# Side-chain swaps in a nanobody against a Trichostrongylidae tautomerase domain

The binder covers a helix, an adjoining strand and nearby loops on its target, a tautomerase domain-containing protein from Trichostrongylidae. The binder is a nanobody whose CDR2 lies against the helix and loops, while its CDR3 runs along the strand. All structures and outcomes here are computational predictions, not measurements.

Target sequence: MPMVRVATNLPDKDVPANFEERLTDLLAESMNKPRARIAVEMMAGQRIMHGGVRNPVVLIKVHILYL

Starting nanobody: QVQLVESGGGLVQAGGSLRLSCAVSGRTFSKYPFGWFRQAPGKEREFVAGIVEPLGWSYVADSAKGRFTISRDNAKNSVYLQMDSLKPEDTALYYCAAQRFSDGEIVIFGPDYKYWGQGTQVTVSS

Predicted starting complex, target first:
Amino acid sequence: MPMVRVATNLPDKDVPANFEERLTDLLAESMNKPRARIAVEMMAGQRIMHGGVRNPVVLIKVHILYL
Amino acid sequence: QVQLVESGGGLVQAGGSLRLSCAVSGRTFSKYPFGWFRQAPGKEREFVAGIVEPLGWSYVADSAKGRFTISRDNAKNSVYLQMDSLKPEDTALYYCAAQRFSDGEIVIFGPDYKYWGQGTQVTVSS
């Protein structure tokens, strides 16, 4: 089962309200899996440094859990 | 693979407007994050704006917020940067970039995009 964790240092207000739904739809189509078999977690407002700087960034990590 | 070709650069007076275009060719245009970056002479490349339209997400860097707008047209396989209220500080070589989803970790709005165009020059005179 795909599990997707999204972390960003952007505040929640800058994240589209339907982000998780849209990401679920994209992954369901790309992986040819039903929406019910996809989990998406959004973590906004995180303290993130990337490449030594705190510029805006979105980290997306896709885990495929084999059953 | 993805190929990116920028166009629409040129010379413009301060306060003017330009629209940059990024023509995208390849197999999977609609599913990729896109971004615009710029590099002025003697400076590091910096992020300007990014878009992940299937996810409904766009973001413009603070230096350009309120002046620049990123958009895409899936029918034309193109990404656009509308630049309004241009300043001499906006003078730079502007690059279009794309990243694809893969297993593992993806960074959006950072410098780690996989595919890059060759750039289009924007020059803003006072």

Numbering is sequential along each chain, not by an antibody scheme. Every swap is in the binder, and each mutant is compared with the template, the best design up to that point.

## I108→L and P111→G

In CDR3, I108 makes a backbone hydrogen bond with target V58 and rests against I60, while P111 grazes target H50. The predicted outcome is a gain of affinity, and the mutant becomes the template. L108 keeps both interactions and adds packing against V58. Binder I106, V107 and F47 gain contacts with target I60, V57 and P56, respectively, although binder D112 loses its hydrogen bond to H50. A more flexible loop may settle closer to the strand, but neither swap can be credited alone.

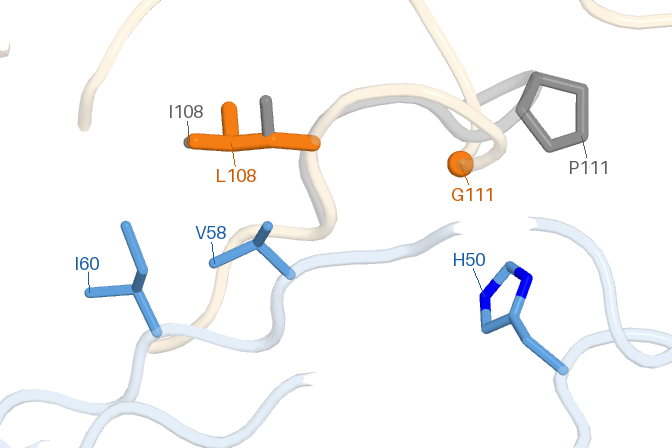
I108→L and P111→G beside target H50, V58 and I60, with old side chains gray, new ones orange and target residues blue. The close-ups each come from a single predicted structure, whose polar contacts are dashed; the text counts only contacts that most of the models share.

## Y59→E and G110→M

CDR2 residue Y59 contacts target L10, D14 and P56, and CDR3 residue G110 pairs with the P56 backbone. Evaluated together, the swaps hurt predicted binding. M110 reaches target H50, V53 and N55, but other CDR3 packing is lost. E59 also puts a negative charge near target D14, which may be repulsive.

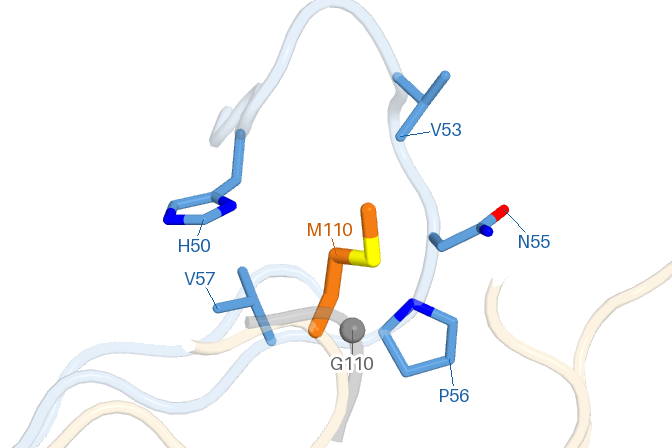
G110→M beside target H50, V53, N55, P56 and V57.

## G104→Y

G104 in CDR3 makes a backbone hydrogen bond with target V62. With tyrosine here, the binder is predicted to hold the target about as firmly, and the template stays. The bond persists, and the ring finds no steady partner.

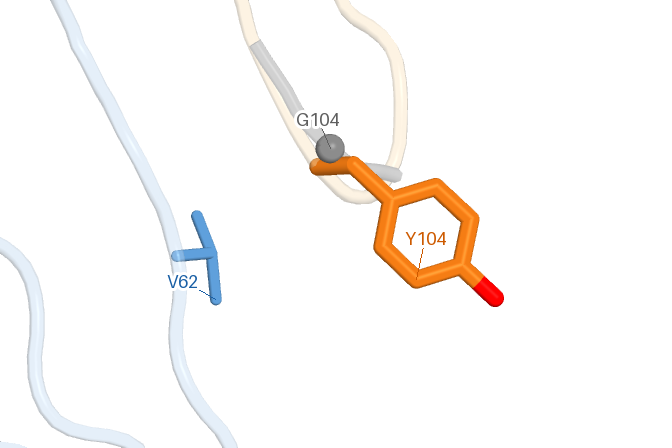
G104→Y beside target V62.

## Q99→A

Q99 in CDR3 has no lasting target contact. The modeled swap appears to impair binding. Alanine makes no contact either, yet binder F47, W57 and I106 lose packing against the target. Glutamine may support the loop arrangement from within.

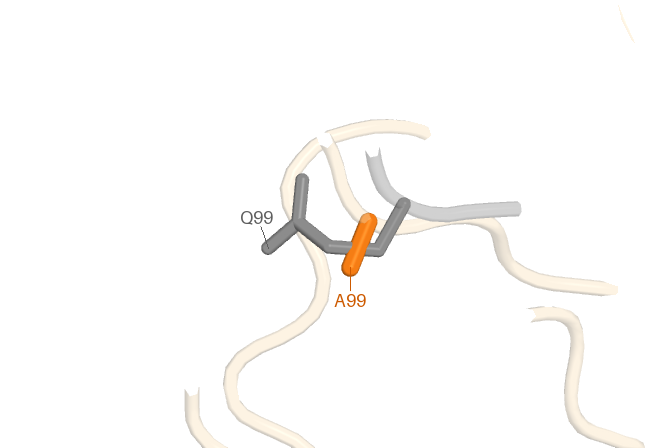
Q99→A, with no target residue close enough to draw.

## L55→F, G56→Y and Y59→D

In CDR2, L55 sits against target helix residues F19, R22 and L23. G56 brushes target P16 and R22, and Y59 contacts L10, D14 and P56. This mutant ends up binding far worse in the prediction, with no reliable placement on the target. Crowding by the new rings or repulsion between D59 and target D14 could contribute.

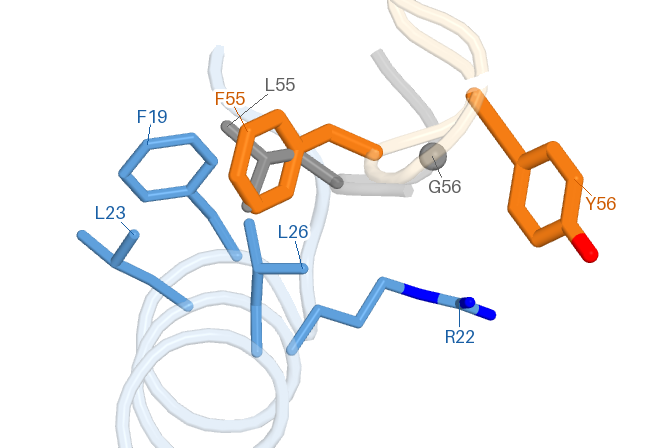
L55→F and G56→Y beside target F19, R22, L23 and L26.

## I106→L

I106 in CDR3 meets target I60 through both a backbone hydrogen bond and its side chain. Leucine is a predicted downgrade to binding. Both interactions remain and binder D112 regains its bond to target H50, but binder W57 loses its hydrogen bond to the target D14 backbone. The altered shape may shift the binder's seating.

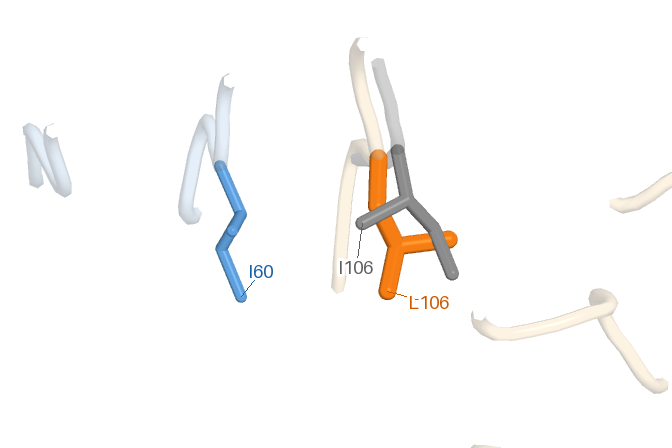
I106→L beside target I60.

## G110→M

G110, whose backbone bonds to target P56, is now swapped alone. The computed result is a loss of affinity. M110 keeps that bond and adds contacts with target H50, N55 and P56, while binder F47, L55 and I106 lose packing. Both methionine mutants suggest that bulk here costs more than it adds.

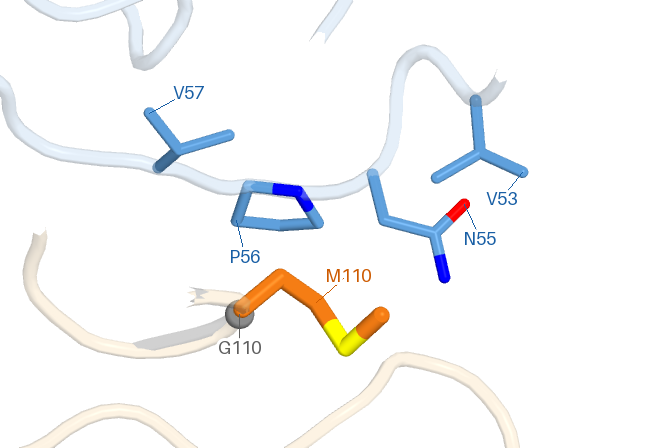
G110→M beside target V53, N55, P56 and V57.

## G56→D

G56 in CDR2 only skims target P16 and R22. Aspartate helps predicted binding, and this mutant becomes the template. D56 lies against R22 and forms a salt bridge with it. The charge pairing probably outweighs the loss of packing between binder I106 and target I60.

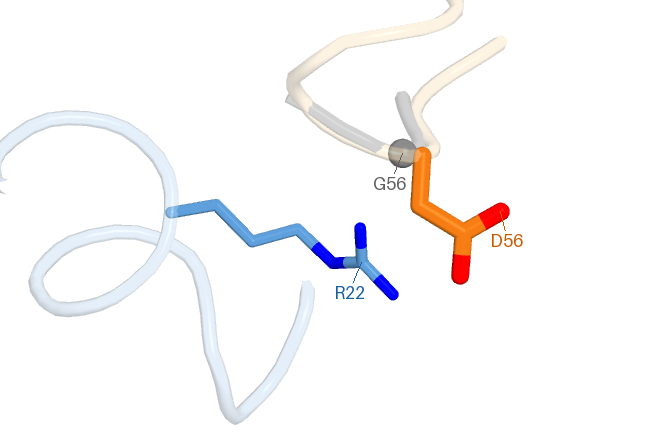
G56→D beside target R22.

## V107→I, G111→Y and D112→E

In CDR3, V107 contacts target H50, V57 and L59. G111 lightly touches H50 and V57, and D112 grazes H50. With these swaps, the modeled binder holds the target far less firmly. All the new side chains press against H50, and Y111 also reaches target G51, but binder G110 loses its backbone bond to P56. The combined bulk may pry the loop from the strand.

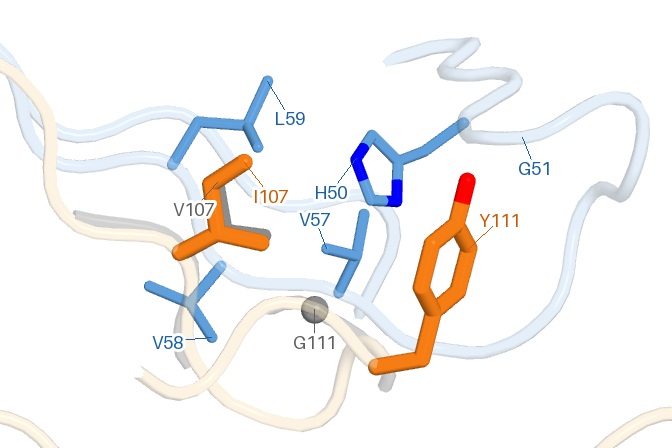
V107→I and G111→Y beside target H50, G51, V57, V58 and L59.

## L55→Y, I106→H and G111→Y

L55 contacts target F19, R22 and L23, I106 pairs with the I60 backbone, and G111 lies near H50 and V57. The modeled combination appears to impair binding severely, and no dependable complex emerges. Rings at 55 and 111 have each appeared in an earlier large loss, which suggests crowding without isolating a cause.

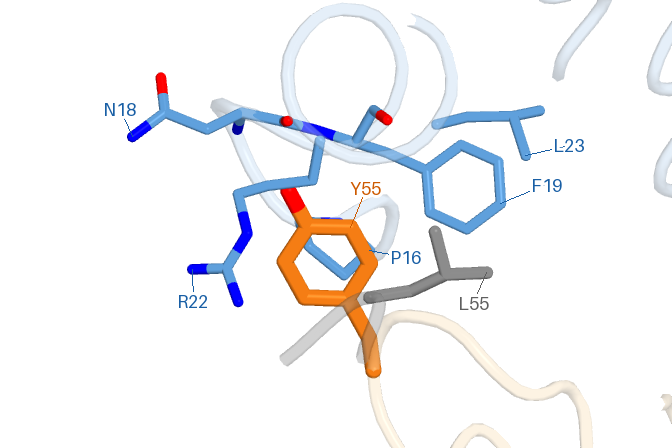
L55→Y beside target P16, N18, F19, R22 and L23.

## V107→T

V107 lies against target H50, V57 and L59. With threonine, the binder ends up binding better in the prediction and becomes the template. T107 retains only the L59 contact, and the salt bridge from binder D56 to target R22 drops out. The contacts do not explain the gain.

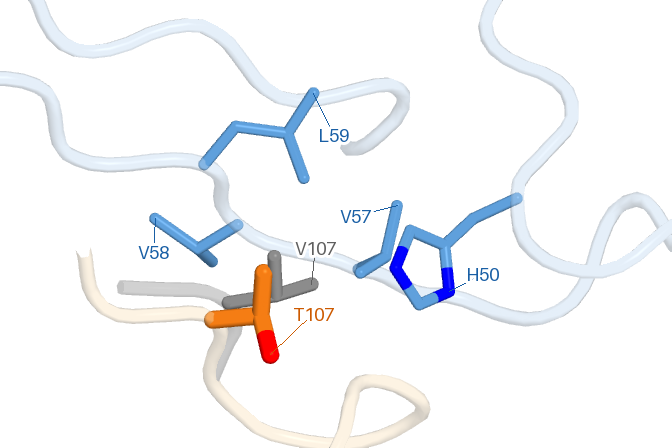
V107→T beside target H50, V57, V58 and L59.

## W57→S, Y59→F and I106→R

W57 in CDR2 nestles among target L10, V15, P16, F19 and V58 and hydrogen-bonds to the D14 backbone. Y59 contacts L10, D14 and P56, and I106 pairs with I60. The combination is a large predicted downgrade, leaving the binder's position uncertain. Serine is unlikely to fill tryptophan's hydrophobic site, though the other swaps may share responsibility.

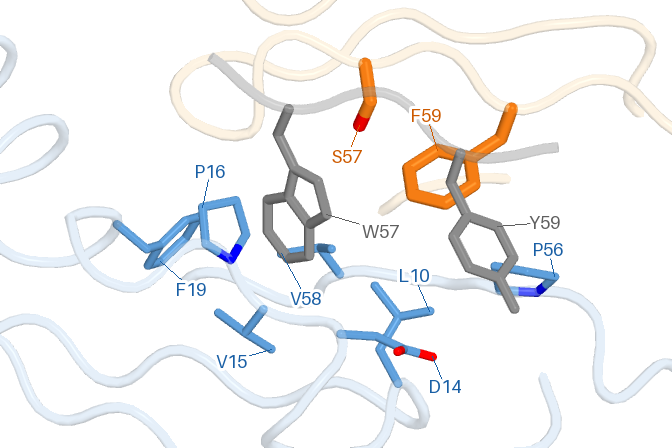
W57→S and Y59→F beside target L10, D14, V15, P16, F19, P56 and V58.

## K114→D

K114 in CDR3 makes no consistent target contact. The predicted outcome is essentially no change in affinity, so lysine stays. D114 also remains clear of the target, and a new hydrogen bond from binder Y59 to target D14 brings no evident benefit.

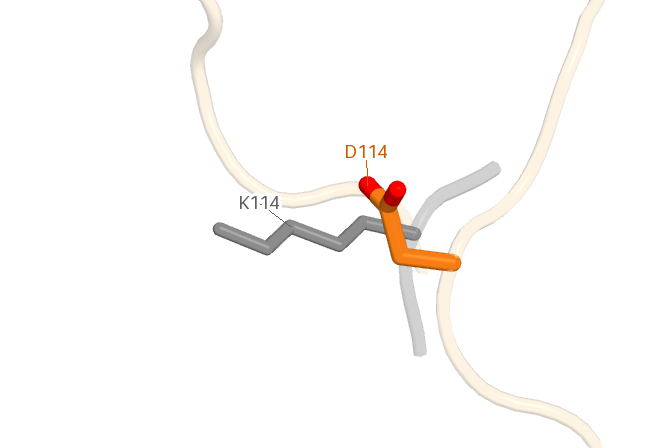
K114→D, with no target residue close enough to draw.

## F109→V

F109 in CDR3 rests against target L10 and V58. Valine greatly hurts predicted binding, and the binder can no longer be placed with confidence. The shorter side chain probably leaves a gap in the hydrophobic patch shared with binder W57.

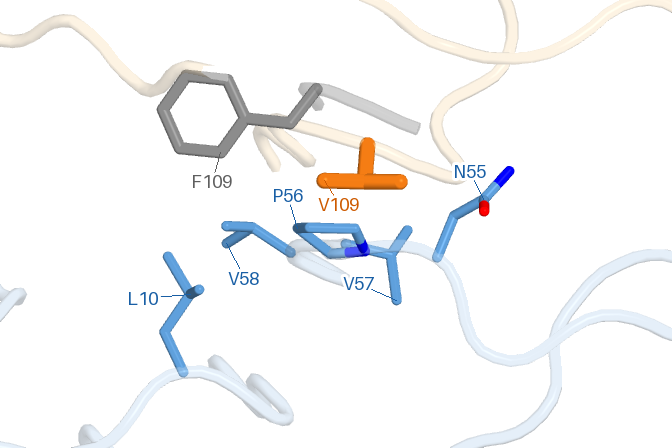
F109→V overlaid on the template's pose, beside target L10, N55, P56, V57 and V58.

## P54→I, G104→Y and I106→A

P54 in CDR2 touches target L26, while G104 and I106 pair with the backbones of V62 and I60. With these swaps, the binder is expected to hold the target more firmly, and it becomes the template. The new residues preserve those interactions. Binder Y59 gains a hydrogen bond to target D14, while binder L55 and F101 lose contact with R22 and L26, respectively. G104→Y was neutral alone, so the other swaps are likelier sources of the gain.

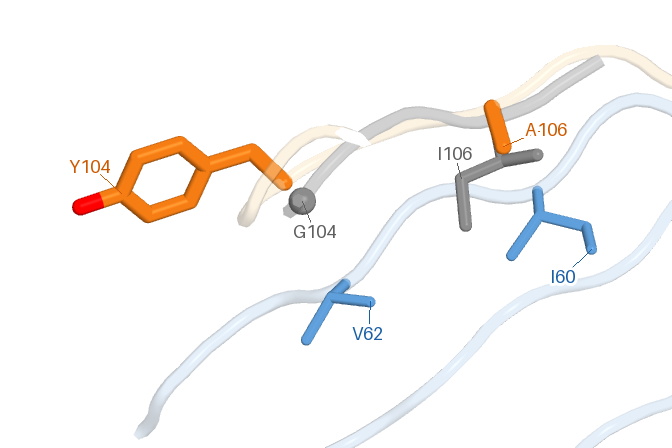
I106→A and G104→Y beside target I60 and V62.

## K31→R

K31 in CDR1 contacts target L26 and E29 in the starting design but has no stable partner in the template. The modeled swap appears to leave binding about the same and is not kept. Arginine likewise fails to engage the target.

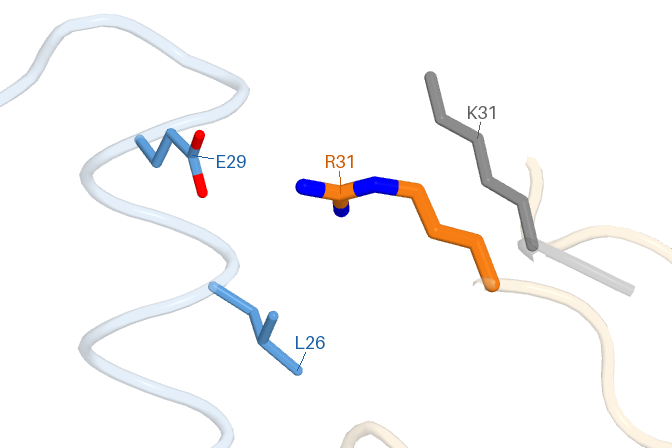
K31→R beside target L26 and E29.

## K31→R and A106→I

K31 is clear of the target, and A106 pairs with the target I60 backbone. This mutant ends up with worse predicted binding. I106 keeps the backbone bond but adds no packing. Because K31→R was neutral alone, isoleucine is the likely cause, suggesting that a small side chain suits this template.

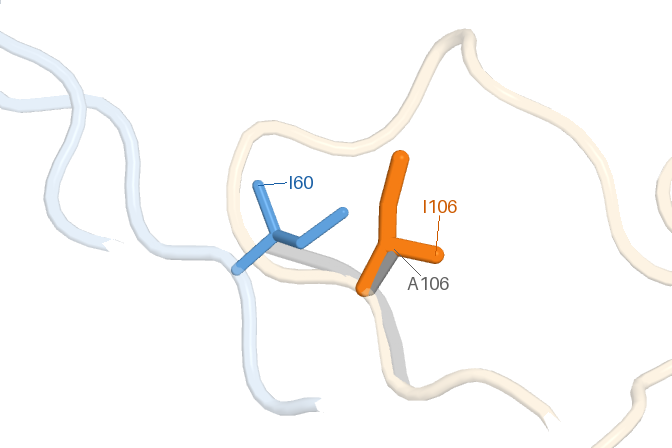
A106→I beside target I60.

## Q99→A and A106→I

Q99 lies off the interface, and A106 bonds to the target I60 backbone. The pair is a large downgrade to computed binding. The contacts at both positions are unchanged and do not explain the loss, but each swap has appeared in a weaker mutant before, and their costs may add.

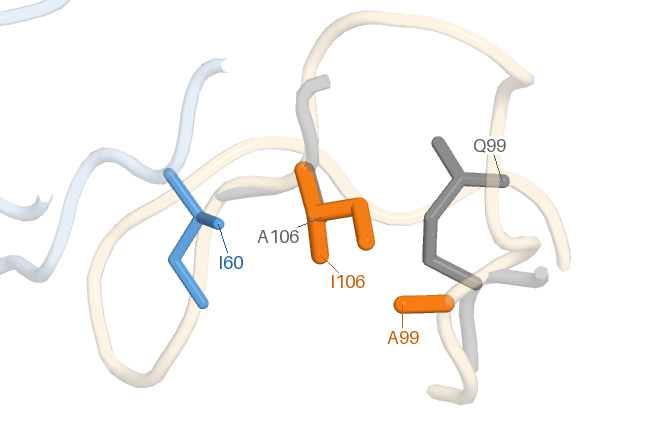
A106→I and Q99→A, with target I60.

## The best design and what the target favors

The best design carries P54→I, G56→D, G104→Y, I106→A, V107→T, I108→L and P111→G. It has a confidently modeled interface and is predicted to bind far better than the starting nanobody.

Final nanobody: QVQLVESGGGLVQAGGSLRLSCAVSGRTFSKYPFGWFRQAPGKEREFVAGIVEILDWSYVADSAKGRFTISRDNAKNSVYLQMDSLKPEDTALYYCAAQRFSDYEATLFGGDYKYWGQGTQVTVSS

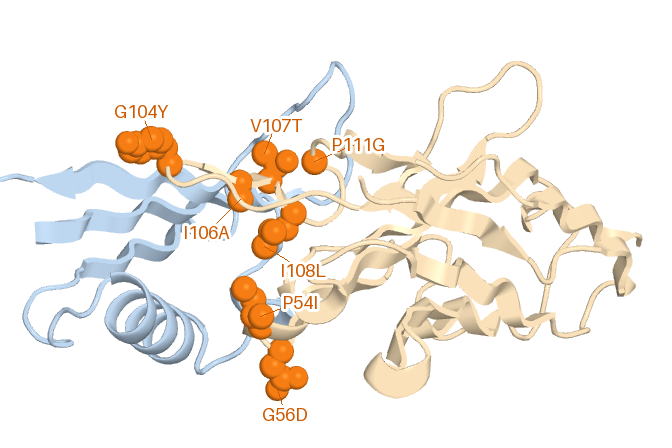
The whole final complex, with the target pale blue, the binder pale orange and side chains that differ from the start as orange spheres.

The predictions favor large aromatics at binder W57 and F109 to cover the hydrophobic patch around target L10 and V58, with Y59 alongside. Against the helix, the best design places aliphatic I54 and L55 on target F19, L23 and L26. An acidic residue at binder 56 is favored opposite target R22, and their salt bridge is present in the final model.

Along the strand, binder positions 104, 106, 108 and 110 make backbone hydrogen bonds with target V62, I60, V58 and P56. Here the predictions favor modest side chains: alanine at 106, threonine at 107 and glycine at 110, with leucine at 108 and glycine at 111 supported only as a pair. Position 104 accepts glycine or tyrosine.

The predictions disfavor shrinking F109, placing methionine at 110 and replacing Q99 with alanine, even though Q99 lies off the interface. Rings at 55 or 111, acids at 59 and serine at 57 also warrant caution, although they were tested only in combinations.